User: The target is ClpS from the Rhizobium/Agrobacterium group, an adapter protein of the ATP-dependent Clp protease, and the binder is a nanobody.

Target sequence: MSENDTTIKPKTKTRPKLARPKLYKVILLNDDYTPREFVILVLKAVFHMSEETGYRMMMTAHKLGVCVVVVCARDIAETKAKEATDLGKQAGFPLMFTTEPEE

Starting nanobody: QVQLVESGGGLVQPGGSLRLSCAASRSISGIDFSGWYRQAPGKERESVASHFLSGSTHYADSVKGRFTISRDNAKNTVYLQMNSLKPEDTAVYYCTTLSVSSRVLSWGQGTQVTVSS

What is the site like?

Reply: Two helical stretches of the target and their neighbouring loops offer a largely nonpolar patch, including P35, F38, L41, A45, L87 and A91, along with polar residues such as E37 and Q90. All three nanobody CDRs and some framework reach it. Numbering is sequential along each chain, rather than an antibody scheme.

Every structure and outcome here is computed, and no affinity is measured. Each step mutates the reference, the best nanobody so far, and is compared with it.

User: What do G30->D, F33->Y and S34->M do in CDR1?

Reply: Predicted affinity rises, and this becomes the reference. Y33 packs against target F38 and L41 as phenylalanine does, while positions 30 and 34 make no lasting contact before or after. Framework S47 picks up target F93. No single mutation can take the credit.

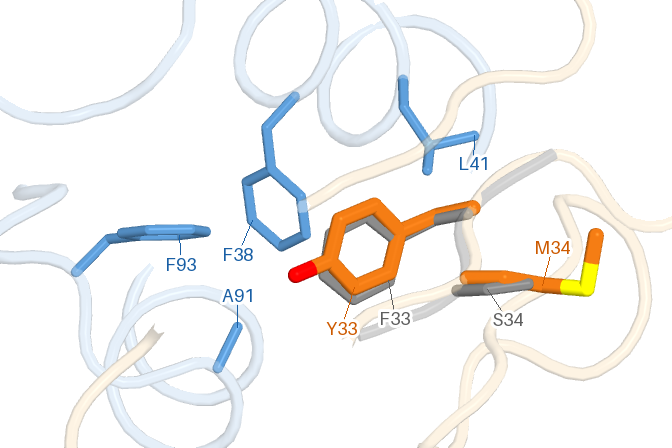
F33->Y and S34->M near target F38, L41, A91 and F93, with old side chains gray, new ones orange and target residues blue. Dashes in these pictures mark polar contacts in a single prediction; a bond that most other predictions lack is treated as absent in the text.

User: What about Y33->L, V100->P and R103->E?

Reply: They are predicted to destabilize the complex greatly, and no reliable binding mode emerges. In the reference, CDR3's V100 rests on target K44 and A45, and R103 forms a salt bridge with target E83. Charge reversal, a constrained loop or the loss of the ring at 33 could each contribute.

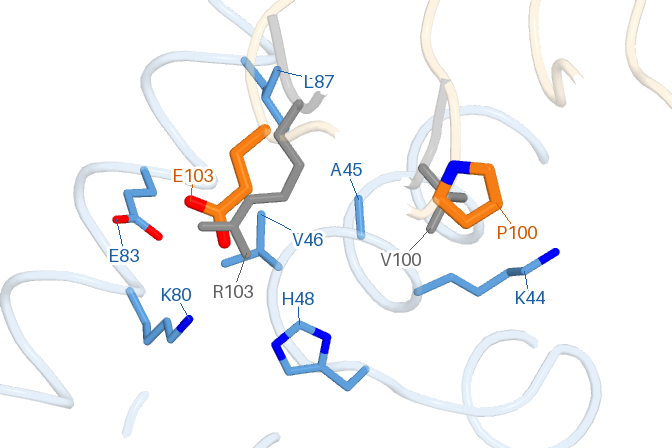
R103->E and V100->P near target K44, A45 and E83.

User: And L105->T in CDR3?

Reply: Predicted affinity rises sharply, making this the new reference. Leucine lies against target Q90 and A91, whereas threonine hydrogen-bonds to Q90 and packs on target L87. Framework R45 and S47 gain hydrogen bonds to the backbone of target Q90 and G92, respectively, while framework Y37 loses its own to target A91. The binder's Y33 trades target L41 for A91. The smaller, polar side chain may let the framework settle differently against the target.

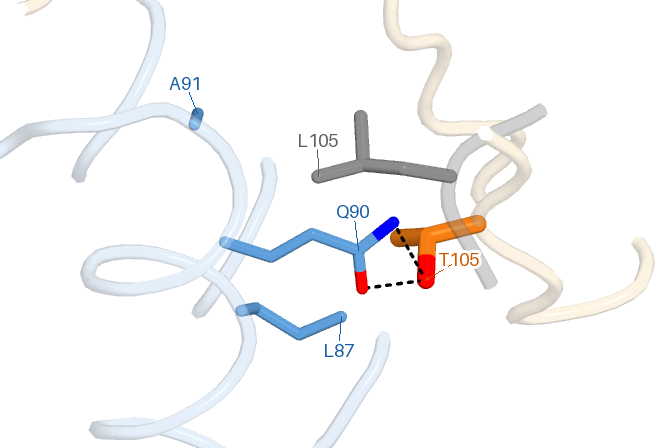
L105->T beside target L87, Q90 and A91.

User: How do S50->R, S54->G and S106->P fare?

Reply: Predicted affinity falls steeply, with no dependable model of the complex. CDR2's S50 only grazes target P35 and F93, and arginine may not fit there. Glycine removes the hydroxyl that S54 offers target E37. S106, in CDR3, has no stable contact, though proline could bend the loop.

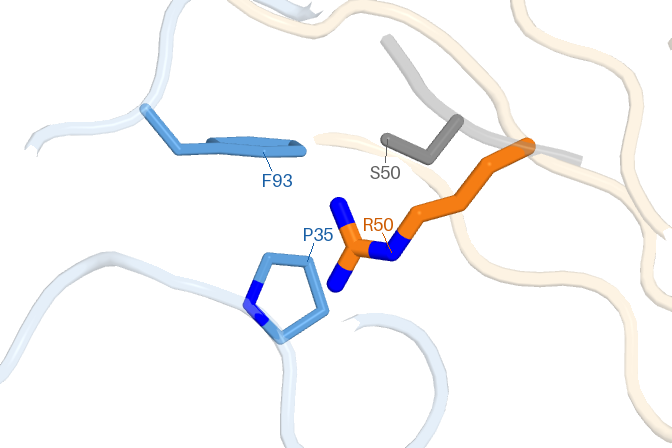
S50->R near target P35 and F93.

User: What happens with L98->A in CDR3?

Reply: It is predicted to destabilize the complex strongly. Leucine touches target F38, L41 and L87, while alanine holds none of them, presumably being too short. The binder's V100 now reaches F38, but the hydrogen bonds from its R45 and S47 disappear.

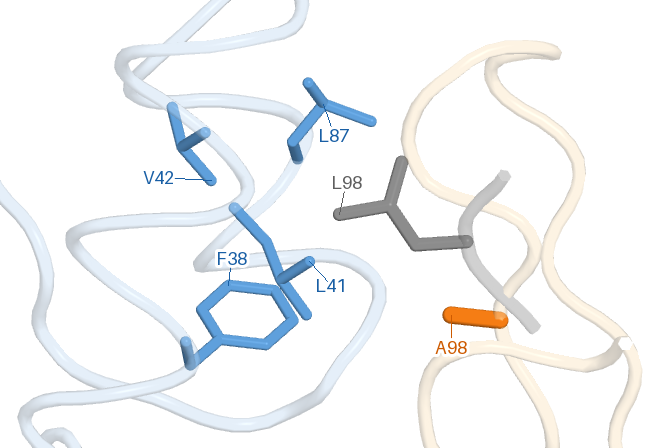
L98->A among target F38, L41, V42 and L87.

User: And Y33->F?

Reply: Predicted affinity falls a long way. Both rings contact target F38, A91 and F93, but the binder's S47 loses target G92 and its T96 loses A91, while its Y37 regains the bond to A91. The hydroxyl may help position the interface, although no direct hydrogen bond explains its value.

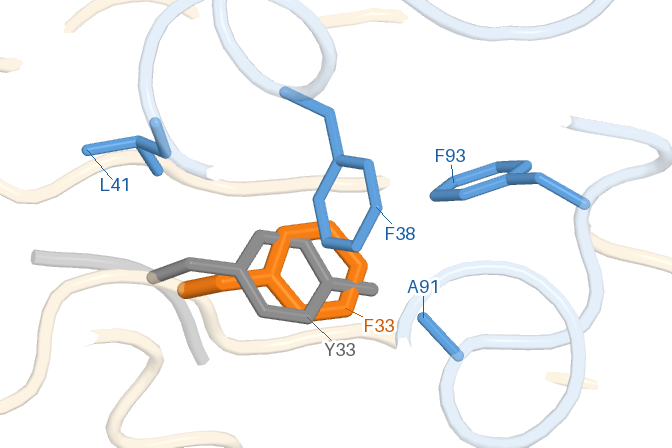
Y33->F near target F38, A91 and F93.

User: What does S50->F do?

Reply: It is predicted to destabilize the complex severely, leaving the binding mode uncertain. Serine's light touch on target P35 and F93 might suggest space to fill, but there may be too little for a ring.

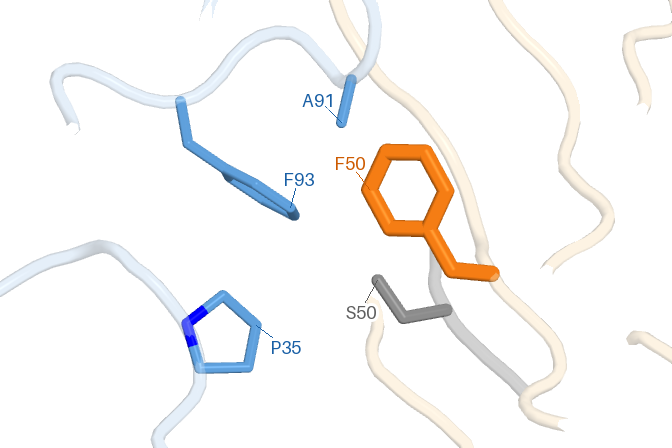
S50->F near target P35, A91 and F93.

User: How about F52->R, H58->V and L98->W?

Reply: Predicted affinity falls heavily, and the nanobody cannot be placed with confidence. In CDR2, F52 covers target P35, E37, F38 and L41, and H58 rests on P35. Arginine brings charge to a mostly nonpolar surface, valine has less reach, and tryptophan may overfill the space at 98.

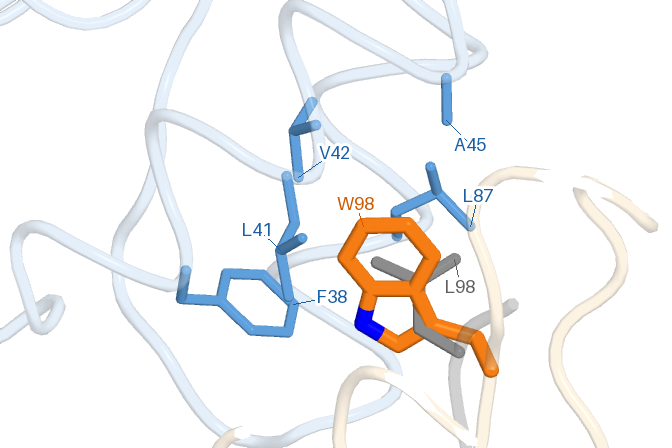
L98->W, laid onto the reference pose, near target F38, L41 and L87.

User: What follows from D32->G, Y33->F and S106->K?

Reply: Predicted affinity falls. CDR1's D32 packs against target L41, which glycine only brushes. F33 keeps the tyrosine's partners, and K106, like serine, makes no lasting contact. The binder's T105 loses target L87 and Q90. The drop is milder than with Y33->F alone, for reasons the contacts leave unclear.

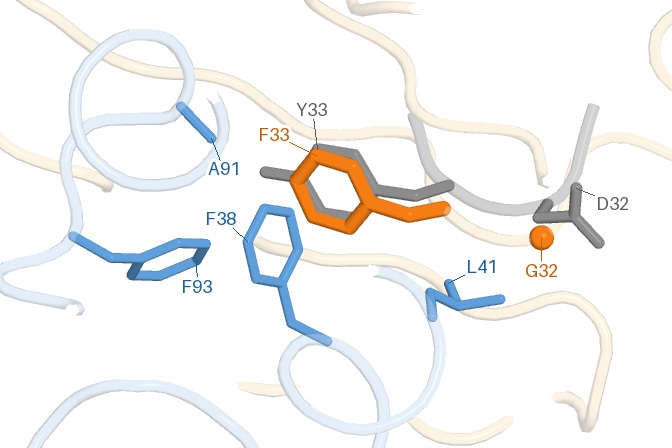
Y33->F and D32->G near target F38, L41, A91 and F93.

User: And S50->N, F52->I and R103->K?

Reply: They are predicted to destabilize the complex greatly, with no trustworthy pose. Isoleucine lacks the flat face that F52 presents to the target, and asparagine adds bulk at 50. In the current reference R103 lies on target A45 and hydrogen-bonds to target H48, which lysine may not reproduce despite keeping the charge.

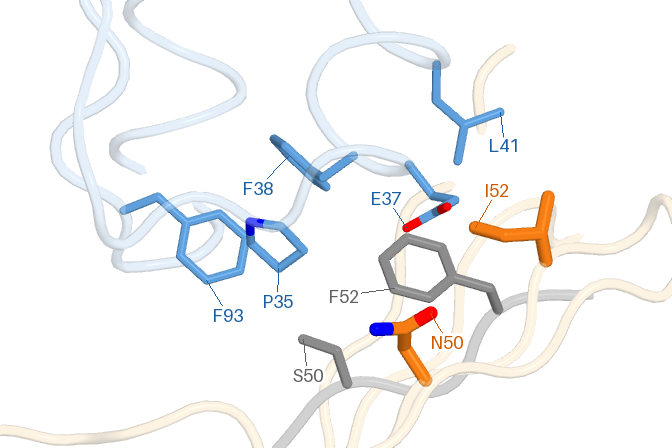
F52->I and S50->N near target P35, F38 and F93.

User: What about F52->H, H58->W and R103->Q?

Reply: A steep fall in predicted affinity results, and the pose is unresolved. Histidine is smaller and more polar than F52, tryptophan could crowd target P35, and glutamine might not reach target H48. Their effects cannot be separated.

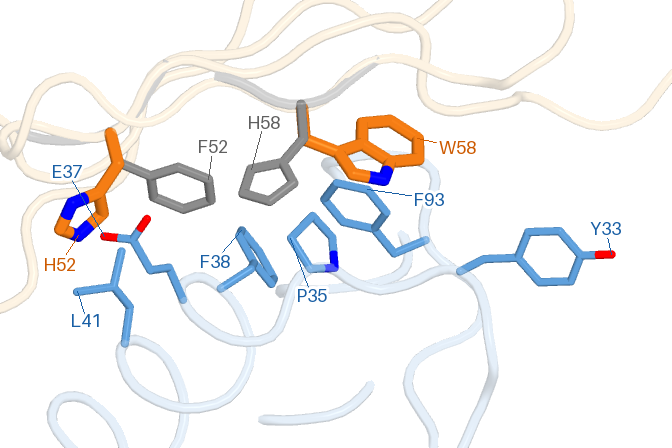
F52->H and H58->W, laid onto the reference pose, near target P35, E37 and F38.

User: How do F52->L, S56->I and L98->F compare?

Reply: Predicted affinity falls far below the reference, without a reliable structure. Isoleucine cannot make the hydrogen bond from CDR2's S56 to target E37. Positions 52 and 98 stay hydrophobic, but their new shapes may fit poorly around target F38 and L41.

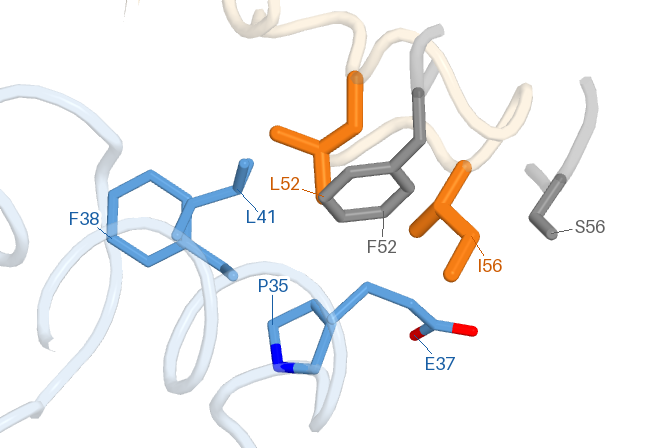
F52->L and S56->I near target P35, E37, F38 and L41.

User: And S50->K, F52->Q and S106->L?

Reply: These are predicted to destabilize the complex markedly, and no convincing pose appears. Lysine and glutamine put polar ends near nonpolar target P35, a likely mismatch. S106 has no regular target partner, so leucine's part is unclear.

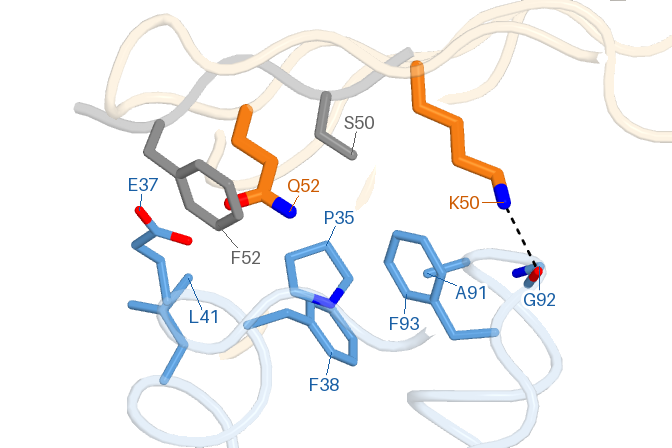
F52->Q and S50->K near target P35, F38 and F93.

User: What does H58->M do?

Reply: Predicted affinity falls sharply. Methionine still packs on target P35, yet the binder's R45 and S47 lose their hydrogen bonds. The rigid histidine ring may hold the nanobody's angle better than a flexible chain does.

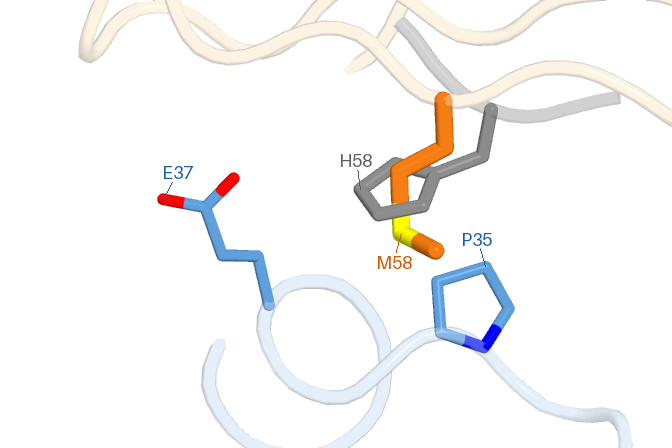
H58->M beside target P35 and E37.

User: What about D32->M, Y33->F and S50->L?

Reply: They are predicted to destabilize the complex substantially. M32 keeps target L41, and L50 packs on target F93 where serine only grazes it, but F33 loses F93. The binder's Y37 bonds to target A91 again as its R45 and S47 bonds vanish. Y33->F, costly alone, may explain much of this.

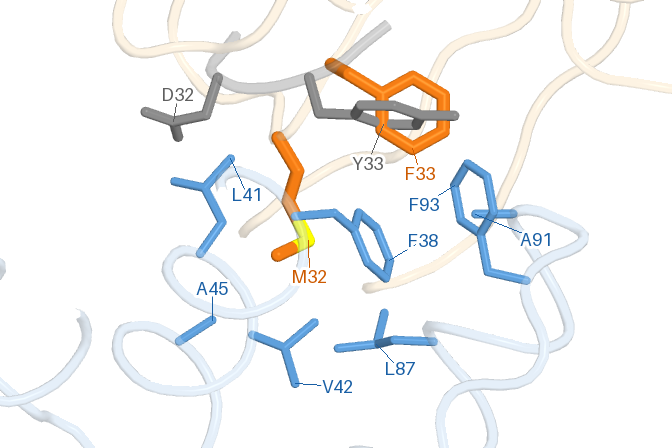
Y33->F and D32->M near target F38, L41, A91 and F93.

User: How does S54->N fare?

Reply: Predicted affinity falls greatly. Serine hydrogen-bonds to target E37, whereas asparagine scarcely reaches a contact, so geometry seems to matter beyond polarity. The framework again trades its R45 and S47 hydrogen bonds for the one from Y37.

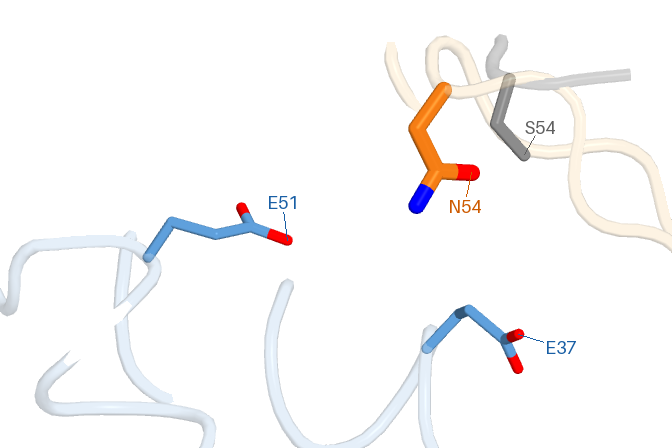
S54->N near target E37 and E51.

User: And V100->M?

Reply: It is predicted to destabilize the complex strongly. Valine contacts target L41, K44 and A45, and methionine gives up K44 while extending to target F38 and L87. The same trade of framework hydrogen bonds follows, suggesting that the longer side chain shifts the nanobody despite its added packing.

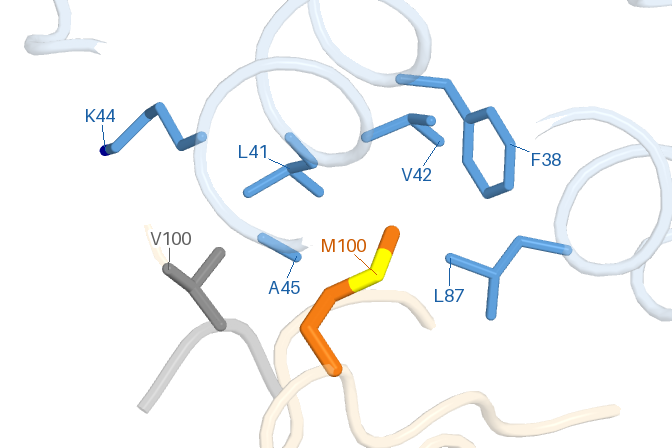
V100->M near target F38, L41, K44, A45 and L87.

User: Which design comes out best?

Reply: The one carrying G30->D, F33->Y, S34->M and L105->T. Its predicted affinity is far above the start's, and its interface is modelled with confidence.

Final nanobody: QVQLVESGGGLVQPGGSLRLSCAASRSISDIDYMGWYRQAPGKERESVASHFLSGSTHYADSVKGRFTISRDNAKNTVYLQMNSLKPEDTAVYYCTTLSVSSRVTSWGQGTQVTVSS

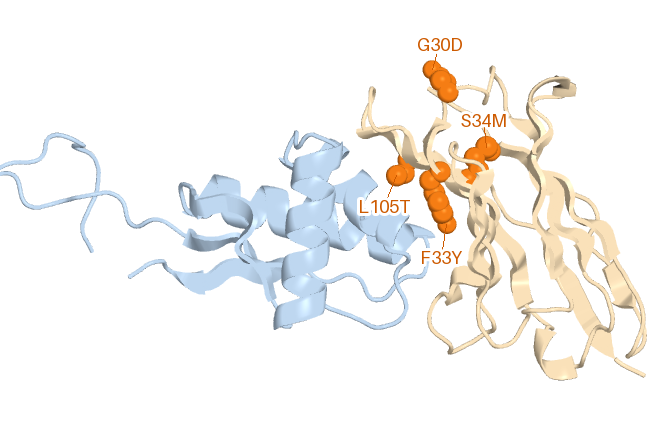
The final complex, with the target pale blue, the binder pale orange and side chains that differ from the start as orange spheres.

User: So what does this target want from a binder?

Reply: The predictions favor closely fitted nonpolar packing around target F38, with tyrosine at binder position 33, leucine at 98 and compact valine at 100. F52 covers the adjoining surface, though it is only ever replaced alongside other mutations. Around that core, they favor serines at 54 and 56 for target E37, histidine at 58 against target P35, and small, polar threonine at 105 for target L87 and Q90. Position 50 does best as a small serine.

They disfavor shrinking L98, removing Y33's hydroxyl and adding bulk at 50, 54 or 100. Extra packing is a poor trade in these models when it costs the hydrogen bonds from framework R45 and S47 to the backbone of target Q90 and G92.